# Fitting a helical minibinder to an F-box and leucine-rich repeat protein

The chemical problem at this site is to cover exposed aromatic and aliphatic side chains while accommodating the charges and backbone groups between them. The target is F-box and leucine-rich repeat protein 13 from Archelosauria, possibly a single domain of it, and the binder is an 85-residue helical miniprotein. All structures and effects described here are computational predictions, not measurements.

Target sequence: MFVTVFQRFCQGAKDLEYCDVSYCFQLTNETVKALAFNCRQLTSLNIAGCHKMTDLCIQYLSGVCHYLHFLDISGCVHLTDKTLKYLWKGCTQLRILKMLYCKNITKQAVLKYSVKLEKQEYNDADPPSWLGYDSAGSVLTLNKKSRPGSEKAKSLSQNENKEAT

Starting binder: GKEEREEIFKELEEEFDKLLEEPKKKRKKKKKKSKEQQKTLDELLKEYEKAKEELKKAILGGNFEKAAKPFLQVFRLIEAIFVNR

The predicted pose of the binder on its target:
């Protein structure tokens, strides 16, 4: 449902340069495909917490959005080292890359492909339970036995970092 | 042009209204709300209308960069309203 609505929105937003879709659990590779193919002027994209994304969405993105300067893929647990290879080949203007909780991206690949980035954030830790899904990308329906009172305070990447220009 | 932007907003508004008007009463076993919970729902509904209005202005004005945030905000508010009902 929302993929169709999002695609319609993208068709009207061809000049879009900044898009933040973090924590939208319904979004998929098809969402990123629609965004990339319609909004080729993107310079900043935040898909943090979009746990259904695979390397395919990065392949779409890197094949069309060549002006990308900032990308946040934190918590996209299905991304692998192929993602970094795609970005290195297709997003040659990329300056800032955030990859927190990307446990299927190796530190070796980060070191290899991050040499020309101005800033990168990386860890390969399991996503904390307060993100709402596990390291396999399965949505957690149970509460969080660890700390029941602070789920919102642990939101990944807040909005304050969007001033990348 | 403008006719396309009006069509886009009309389609978006129809989808949002359907989602909000048709609560998933399948999980509805709704409980009585406290006054604090009712205030929260009222505030969410107010924010929903504000976000929808901002989206309308941005789309009809052709500024889709300014439309992305209100679009996502409307979506998240619909889910929050549904959970709080």
């Amino acid at each position: 449902m929302f993929v169709t609505v999002f695609q319609r929105f993208c068709q009207g937003a061809k000049d879009l340069e900044y898009c933040d879709v973090s924590y939208c659990f319904q979004l998929t590779n098809e969402t990123v495909k629609a965004l990339a193919f319609n909004c080729r002027q993107l310079t900043s994209l935040n898909i943090a917490g979009c746990h259904k994304m695979t390397d395919l969405c990065i392949q779409y993105l890197s094949g069309v959005c060549h002006y990308l300067h900032f990308l946040d893929i934190s918590g996209c647990v299905h991304l692998t080292d192929k993602t970094l290879k795609y970005l290195w080949k297709g997003c040659t203007q990329l300056r800032i890359l955030k990859m927190l909780y990307c446990k299927n991206i190796t530190k070796q690949a980060v070191l290899k492909y991050s040499v020309k980035l101005e800033k990168q954030e990386y860890n390969d830790a399991d996503p904390p339970s307060w993100l709402g899904y596990d390291s396999a990308g399965s949505v957690l329906t149970l509460n969080k036995k660890s700390r029941p009172g602070s789920e919102k305070a642990k939101s990944l990447s807040q909005n304050e970092n969007k001033e990348a220009t | 042009g403008k006719e396309e932007r009006e069509e886009i907003f009309k389609e978006l508004e129809e989808e949002f209204d359907k989602l909000l008007e048709e609560p998933k009463k399948k999980r509805k076993k709704k409980k009585k709300k406290s006054k604090e919970q009712q205030k929260t729902l009222d505030e969410l509904l107010k924010e929903y209308e504000k976000a929808k209005e901002e989206l309308k202005k941005a789309i009809l004005g052709g500024n889709f960069e300014k439309a992305a945030k209100p679009f996502l905000q409307v979506f998240r508010l619909i889910e929050a309203i549904f959970v709080n009902r």

In the starting model, the binder's first helix lies against target Val5 and Arg8, while its third runs from target Phe9 toward Gln26. Each mutant is compared with the parent sequence, the best design up to that point.

## 1. Positions 65 and 76

Glutamate 65 to isoleucine, with arginine 76 to alanine, is predicted to bind worse. In the parent's third helix, Glu65 rests against target Leu16 and Tyr18, and Arg76 grazes target Ser22 through Cys24. Both charges disappear, but the mutant cannot be placed reliably, so the cause is unresolved.

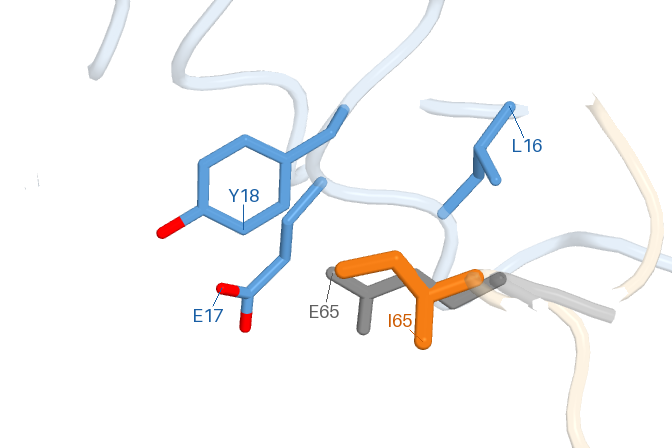
Glutamate 65 to isoleucine, overlaid on the parent's pose near target Leu16, Glu17 and Tyr18, with the old side chain gray, the new one orange and target residues blue. Throughout, dashed lines are the polar contacts of just the one model drawn; the discussion ignores those that don't recur across predictions.

## 2. Positions 8, 12 and 65

The predicted effect of isoleucine 8 to glutamate, leucine 12 to methionine and glutamate 65 to alanine is negative. On the parent's first helix, Ile8 brushes target Arg8 and Gly12, and Leu12 meets target Val5. A glutamate could in principle pair with that arginine, but no dependable pose emerges to show it.

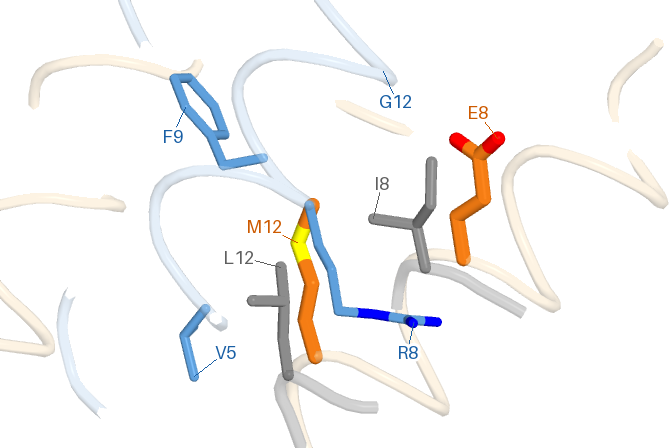
Leucine 12 to methionine and isoleucine 8 to glutamate, with target Val5, Arg8, Phe9 and Gly12.

## 3. Positions 8, 15 and 65

Isoleucine 8 to valine, glutamate 15 to isoleucine and glutamate 65 to lysine together score level with the parent sequence, which stays. Isoleucine would seem a natural partner for target Val5, which binder Glu15 touches, but the mutant's placement is too uncertain to tell.

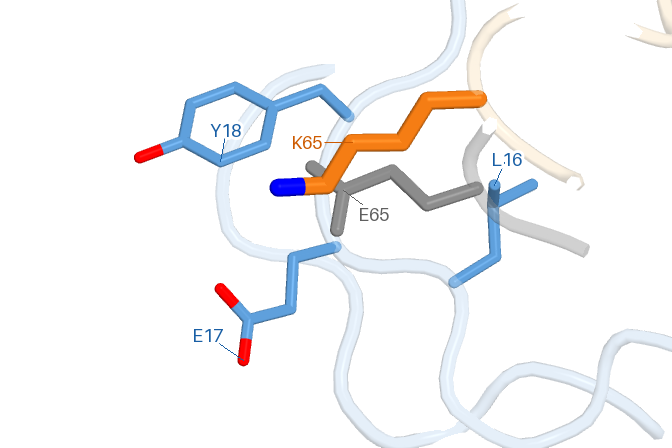
Glutamate 65 to lysine, beside target Leu16, Glu17 and Tyr18.

## 4. Positions 12 and 79

Leucine 12 to glutamine plus glutamate 79 to phenylalanine is predicted to be harmful. The first puts a polar amide where leucine meets target Val5, and the second removes the group that hydrogen-bonds to target Gln26. Either could matter, and no trustworthy pose separates them.

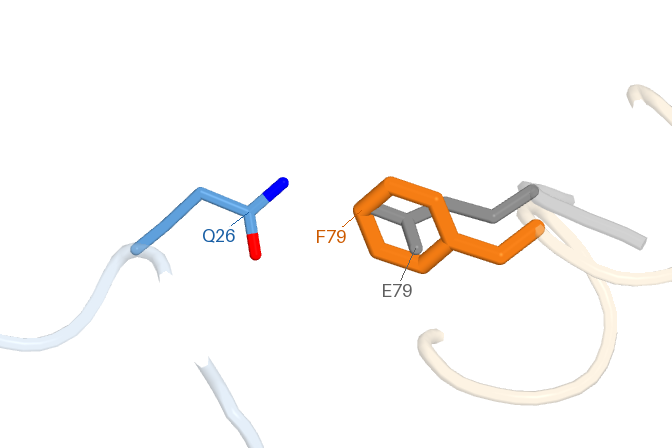
Glutamate 79 to phenylalanine, superimposed on the parent's pose next to target Gln26.

## 5. Positions 7, 65 and 75

With glutamate 7 to valine, glutamate 65 to lysine and phenylalanine 75 to tyrosine, the mutant scores below its parent. Binder Glu7 only skims target Arg8, whereas Phe75 sits against target Phe2 and Gln26. An added hydroxyl may fit poorly there, although the binding mode is uncertain. The starting design remains the parent.

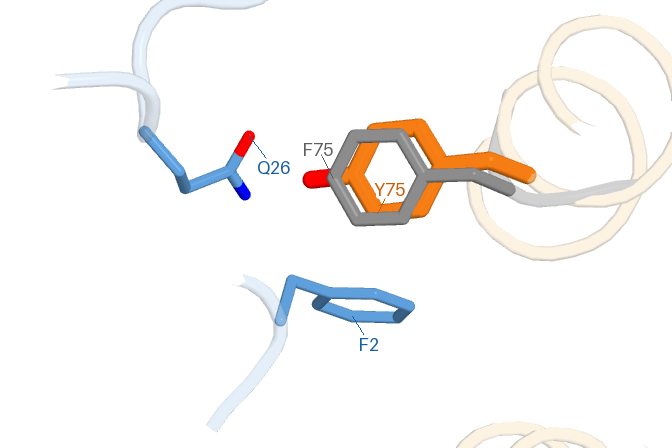
Phenylalanine 75 to tyrosine, overlaid on the parent's pose with target Phe2 and Gln26.

## 6. Positions 32, 68 and 85

Lysine 32 to proline, alanine 68 to isoleucine and arginine 85 to glutamine give a mutant predicted to bind far better. Ala68, in the third helix, hardly reaches target Phe9, but Ile68 nestles against Phe9, Leu16 and Cys19. Binder Glu65 also gains a hydrogen bond to the backbone of target Glu17.

Loop positions 32 and 85 make no consistent target contact before or after. Filling a hydrophobic gap at 68 is therefore the likeliest explanation, though that mutation is not tested alone. All three enter the parent sequence.

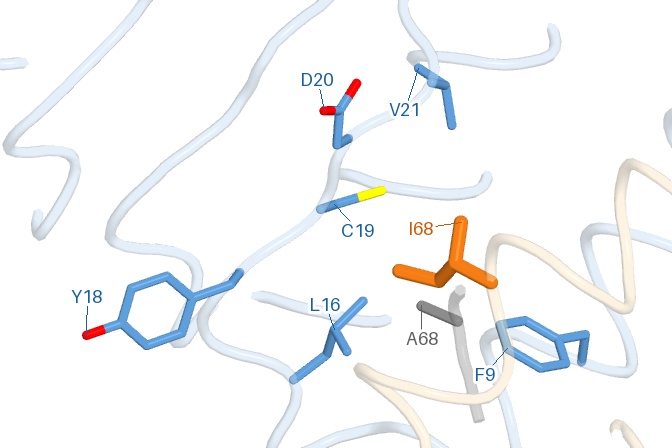
Alanine 68 to isoleucine, among target Phe9, Leu16, Tyr18, Cys19, Asp20 and Val21.

## 7. Positions 11 and 15

Glutamate 11 to proline with glutamate 15 to phenylalanine has a strongly negative predicted effect. Phe15 adds target Met1 to the existing Val5 contact, but Pro11 cannot keep the salt bridge to target Arg8, and binder Leu12 loses touch with that arginine too. Proline also lacks the backbone NH a helix relies on, so distortion may compound the lost charge pair.

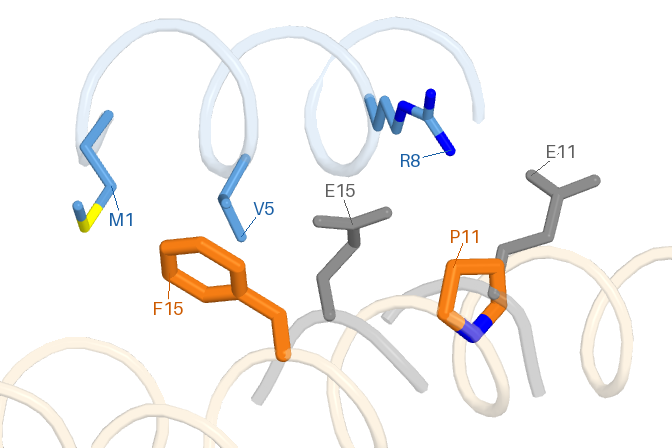
Glutamate 15 to phenylalanine and glutamate 11 to proline, facing target Met1, Val5 and Arg8.

## 8. Positions 12 and 75

Leucine 12 to alanine and phenylalanine 75 to leucine make binding more likely, by the model. The binder shifts, and position 12 trades target Arg8 and Phe9 for Val5. Position 75 keeps target Phe2 and exchanges Val5 for Gln26, to which it also makes a backbone hydrogen bond.

Binder Ile8, Glu15 and Leu55 gain contacts with target Arg8, Phe2 and Phe9, respectively, while contacts from Glu15 to Val5, Leu19 to Met1 and Phe64 to Ala13 lapse. The smaller side chains may let the helices settle more comfortably. Both mutations are carried forward.

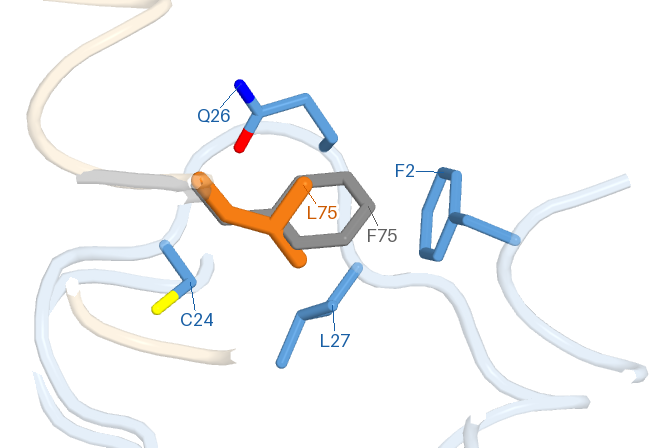
Phenylalanine 75 to leucine near target Phe2, Cys24, Gln26 and Leu27, with the old binder overlaid on the new pose.

## 9. Positions 12 and 67

Alanine 12 to phenylalanine, paired with alanine 67 to serine, scores far below the parent sequence. Phe12 reaches beyond target Val5 to Arg8 and Phe9, yet the binder adopts a different pose. Ser67 still touches target Phe9, now presenting a hydroxyl to the ring. Crowding at 12 and misplaced polarity at 67 are both plausible causes.

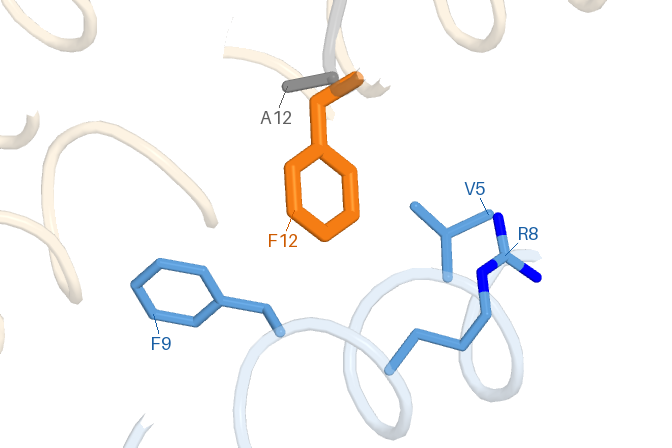
Alanine 12 to phenylalanine beside target Val5, Arg8 and Phe9, with the old binder superimposed on the new pose.

## 10. Positions 15 and 79

Glutamate 15 to glutamine and glutamate 79 to asparagine are, together, predicted to be harmless. Position 15 moves its hydrogen bond from the backbone of target Met1 to that of Phe2. Asn79 retains the contact with target Phe25 and adds hydrogen bonds to Gln26 and the Tyr23 backbone. Binder Glu4 also pairs with target Arg8, while Phe64 leaves target Gly12. The new bonds may merely replace bonds to water, and the parent is retained.

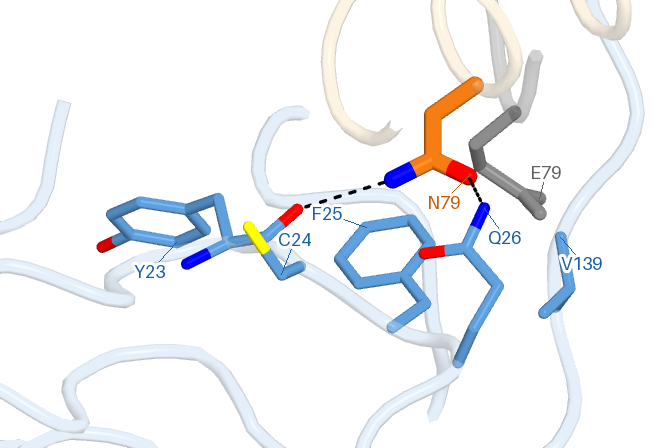
Glutamate 79 to asparagine, with target Tyr23, Cys24, Phe25, Gln26 and Val139.

## 11. Positions 19 and 23

The predicted effect of leucine 19 to phenylalanine with proline 23 to methionine, both in the first helix, is neutral. Leu19 just grazes target Phe2, whereas Phe19 leans on Phe2 and Gln26. Position 23 stays clear of the target. As the pose shifts, binder Val83 meets target Lys145, but Leu75 loses its contact and hydrogen bond with Gln26, perhaps cancelling the gains. Neither mutation is kept.

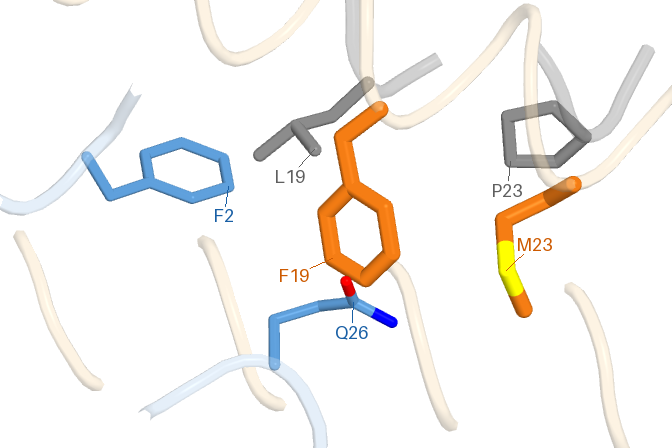
Leucine 19 to phenylalanine and proline 23 to methionine, shown with target Phe2 and Gln26.

## 12. Positions 76 and 84

Arginine 76 to methionine plus asparagine 84 to histidine is predicted to bind much worse. In the current parent, Arg76 forms a salt bridge with target Asp20, hydrogen-bonds to the Asp20 and Ser22 backbones, and touches Cys24. Methionine offers only nonpolar contact, with Cys24 and Phe25.

The binder shifts, and a new salt bridge from its Lys69 to Asp20 apparently fails to compensate. Since neither residue at 84 engages the target steadily, losing the arginine's polar network is the probable cause.

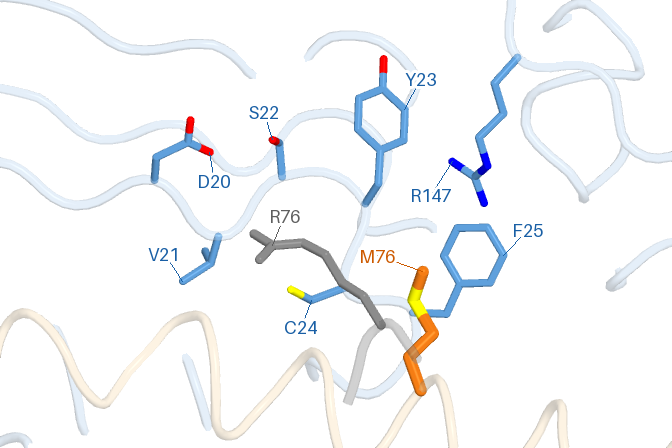
Arginine 76 to methionine, near target Asp20 through Phe25 and Arg147.

## 13. Positions 14, 19 and 65

Combining glutamate 14 to serine, leucine 19 to phenylalanine and glutamate 65 to lysine leaves predicted binding about the same. Position 14 has no lasting target contact. Lys65 preserves the contacts with target Ala13 and Leu16 and adds a salt bridge to Asp15. Phe19 reaches target Met1, Phe2 and Gln26, but the pose shifts and binder Leu75 again loses Gln26, suggesting that the two compete. The parent stands.

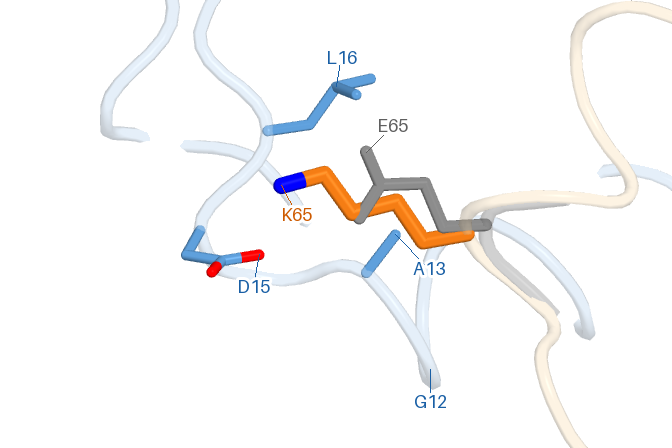
Glutamate 65 to lysine, alongside target Gly12, Ala13, Asp15 and Leu16.

## 14. Positions 65 and 71

Glutamate 65 to leucine with phenylalanine 71 to tryptophan is far less likely to bind, by the model. The parent's Glu65 lies against target Ala13 and Leu16, and its Phe71 sits among target Phe2, Val5, Phe6 and Phe9. An indole may be too large for that cluster, but without a credible pose the loss cannot be assigned to either mutation.

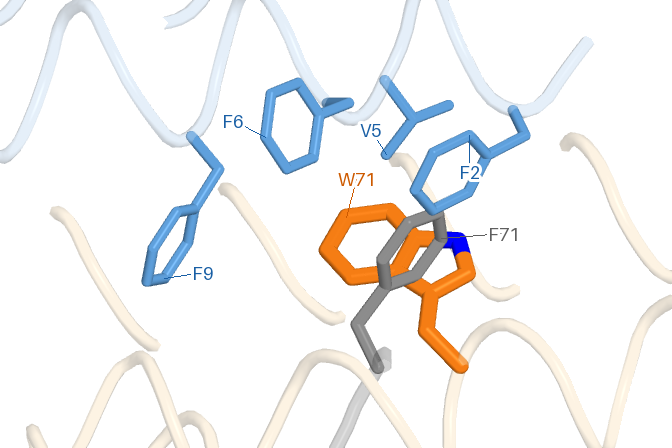
Phenylalanine 71 to tryptophan, amid target Phe2, Val5, Phe6 and Phe9.

## 15. Positions 64, 71 and 79

Phenylalanine 64 to glutamine, phenylalanine 71 to leucine and glutamate 79 to tyrosine are predicted to be very harmful together. The parent's Phe64 covers target Phe9 and Gly12, and Glu79 adjoins target Phe25. Removing the rings at 64 and 71 plausibly weakens the hydrophobic center, although this mutant has no reliable placement either.

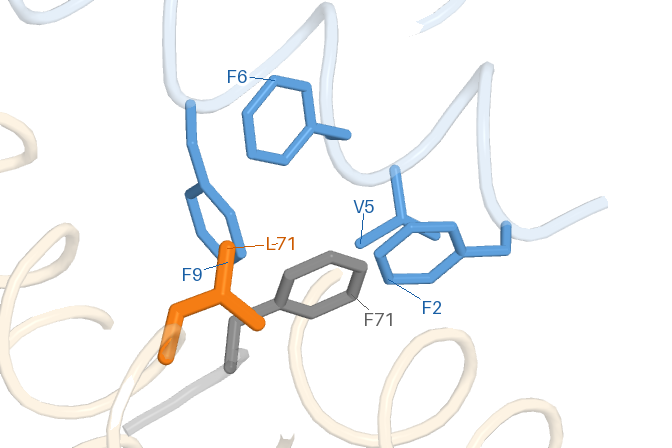
Phenylalanine 71 to leucine, with target Phe2, Val5, Phe6 and Phe9.

## What the predictions favor

The best design is mutant 8, which carries Ala12, Pro32, Ile68, Leu75 and Gln85. It scores far above the start, and its interface is modelled with confidence.

Final binder: GKEEREEIFKEAEEEFDKLLEEPKKKRKKKKPKSKEQQKTLDELLKEYEKAKEELKKAILGGNFEKAIKPFLQVLRLIEAIFVNQ

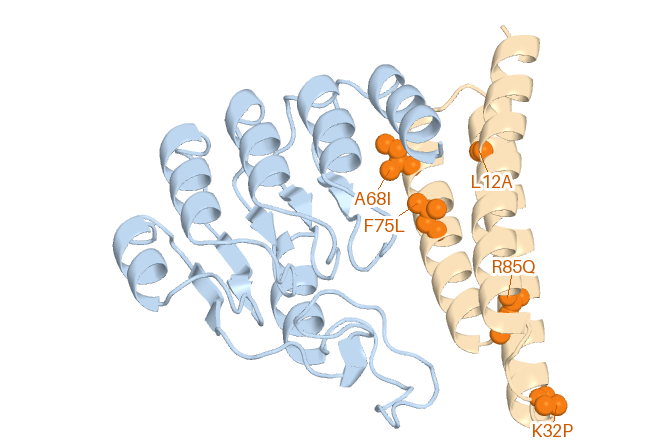
The final complex, with the target pale blue, the binder pale orange and side chains that differ from the start as orange spheres.

The predictions favor a hydrophobic center around target Phe9, formed by binder Leu55, Ile59, Phe64, Ala67, Ile68 and Phe71. Position 68 appears to need a branched nonpolar side chain, and position 71 a phenylalanine that also reaches target Phe2, Val5 and Phe6. Alongside, the models prefer a small residue at 12 and leucine at 75.

Around that center, they favor arginine at 76 for target Asp20 and nearby backbone, and glutamate at 11 for target Arg8. Positions 15, 19, 65 and 79 accept some substitutions without predicted gain.

Because mutations arrive in groups, the cautions are inferences: avoid proline at 11, bulk at 12, polarity at 64 or 67, resizing Phe71 and removing the charge at 76. Mutants with a nonpolar residue at 65 or an aromatic one at 79 also score below their parents.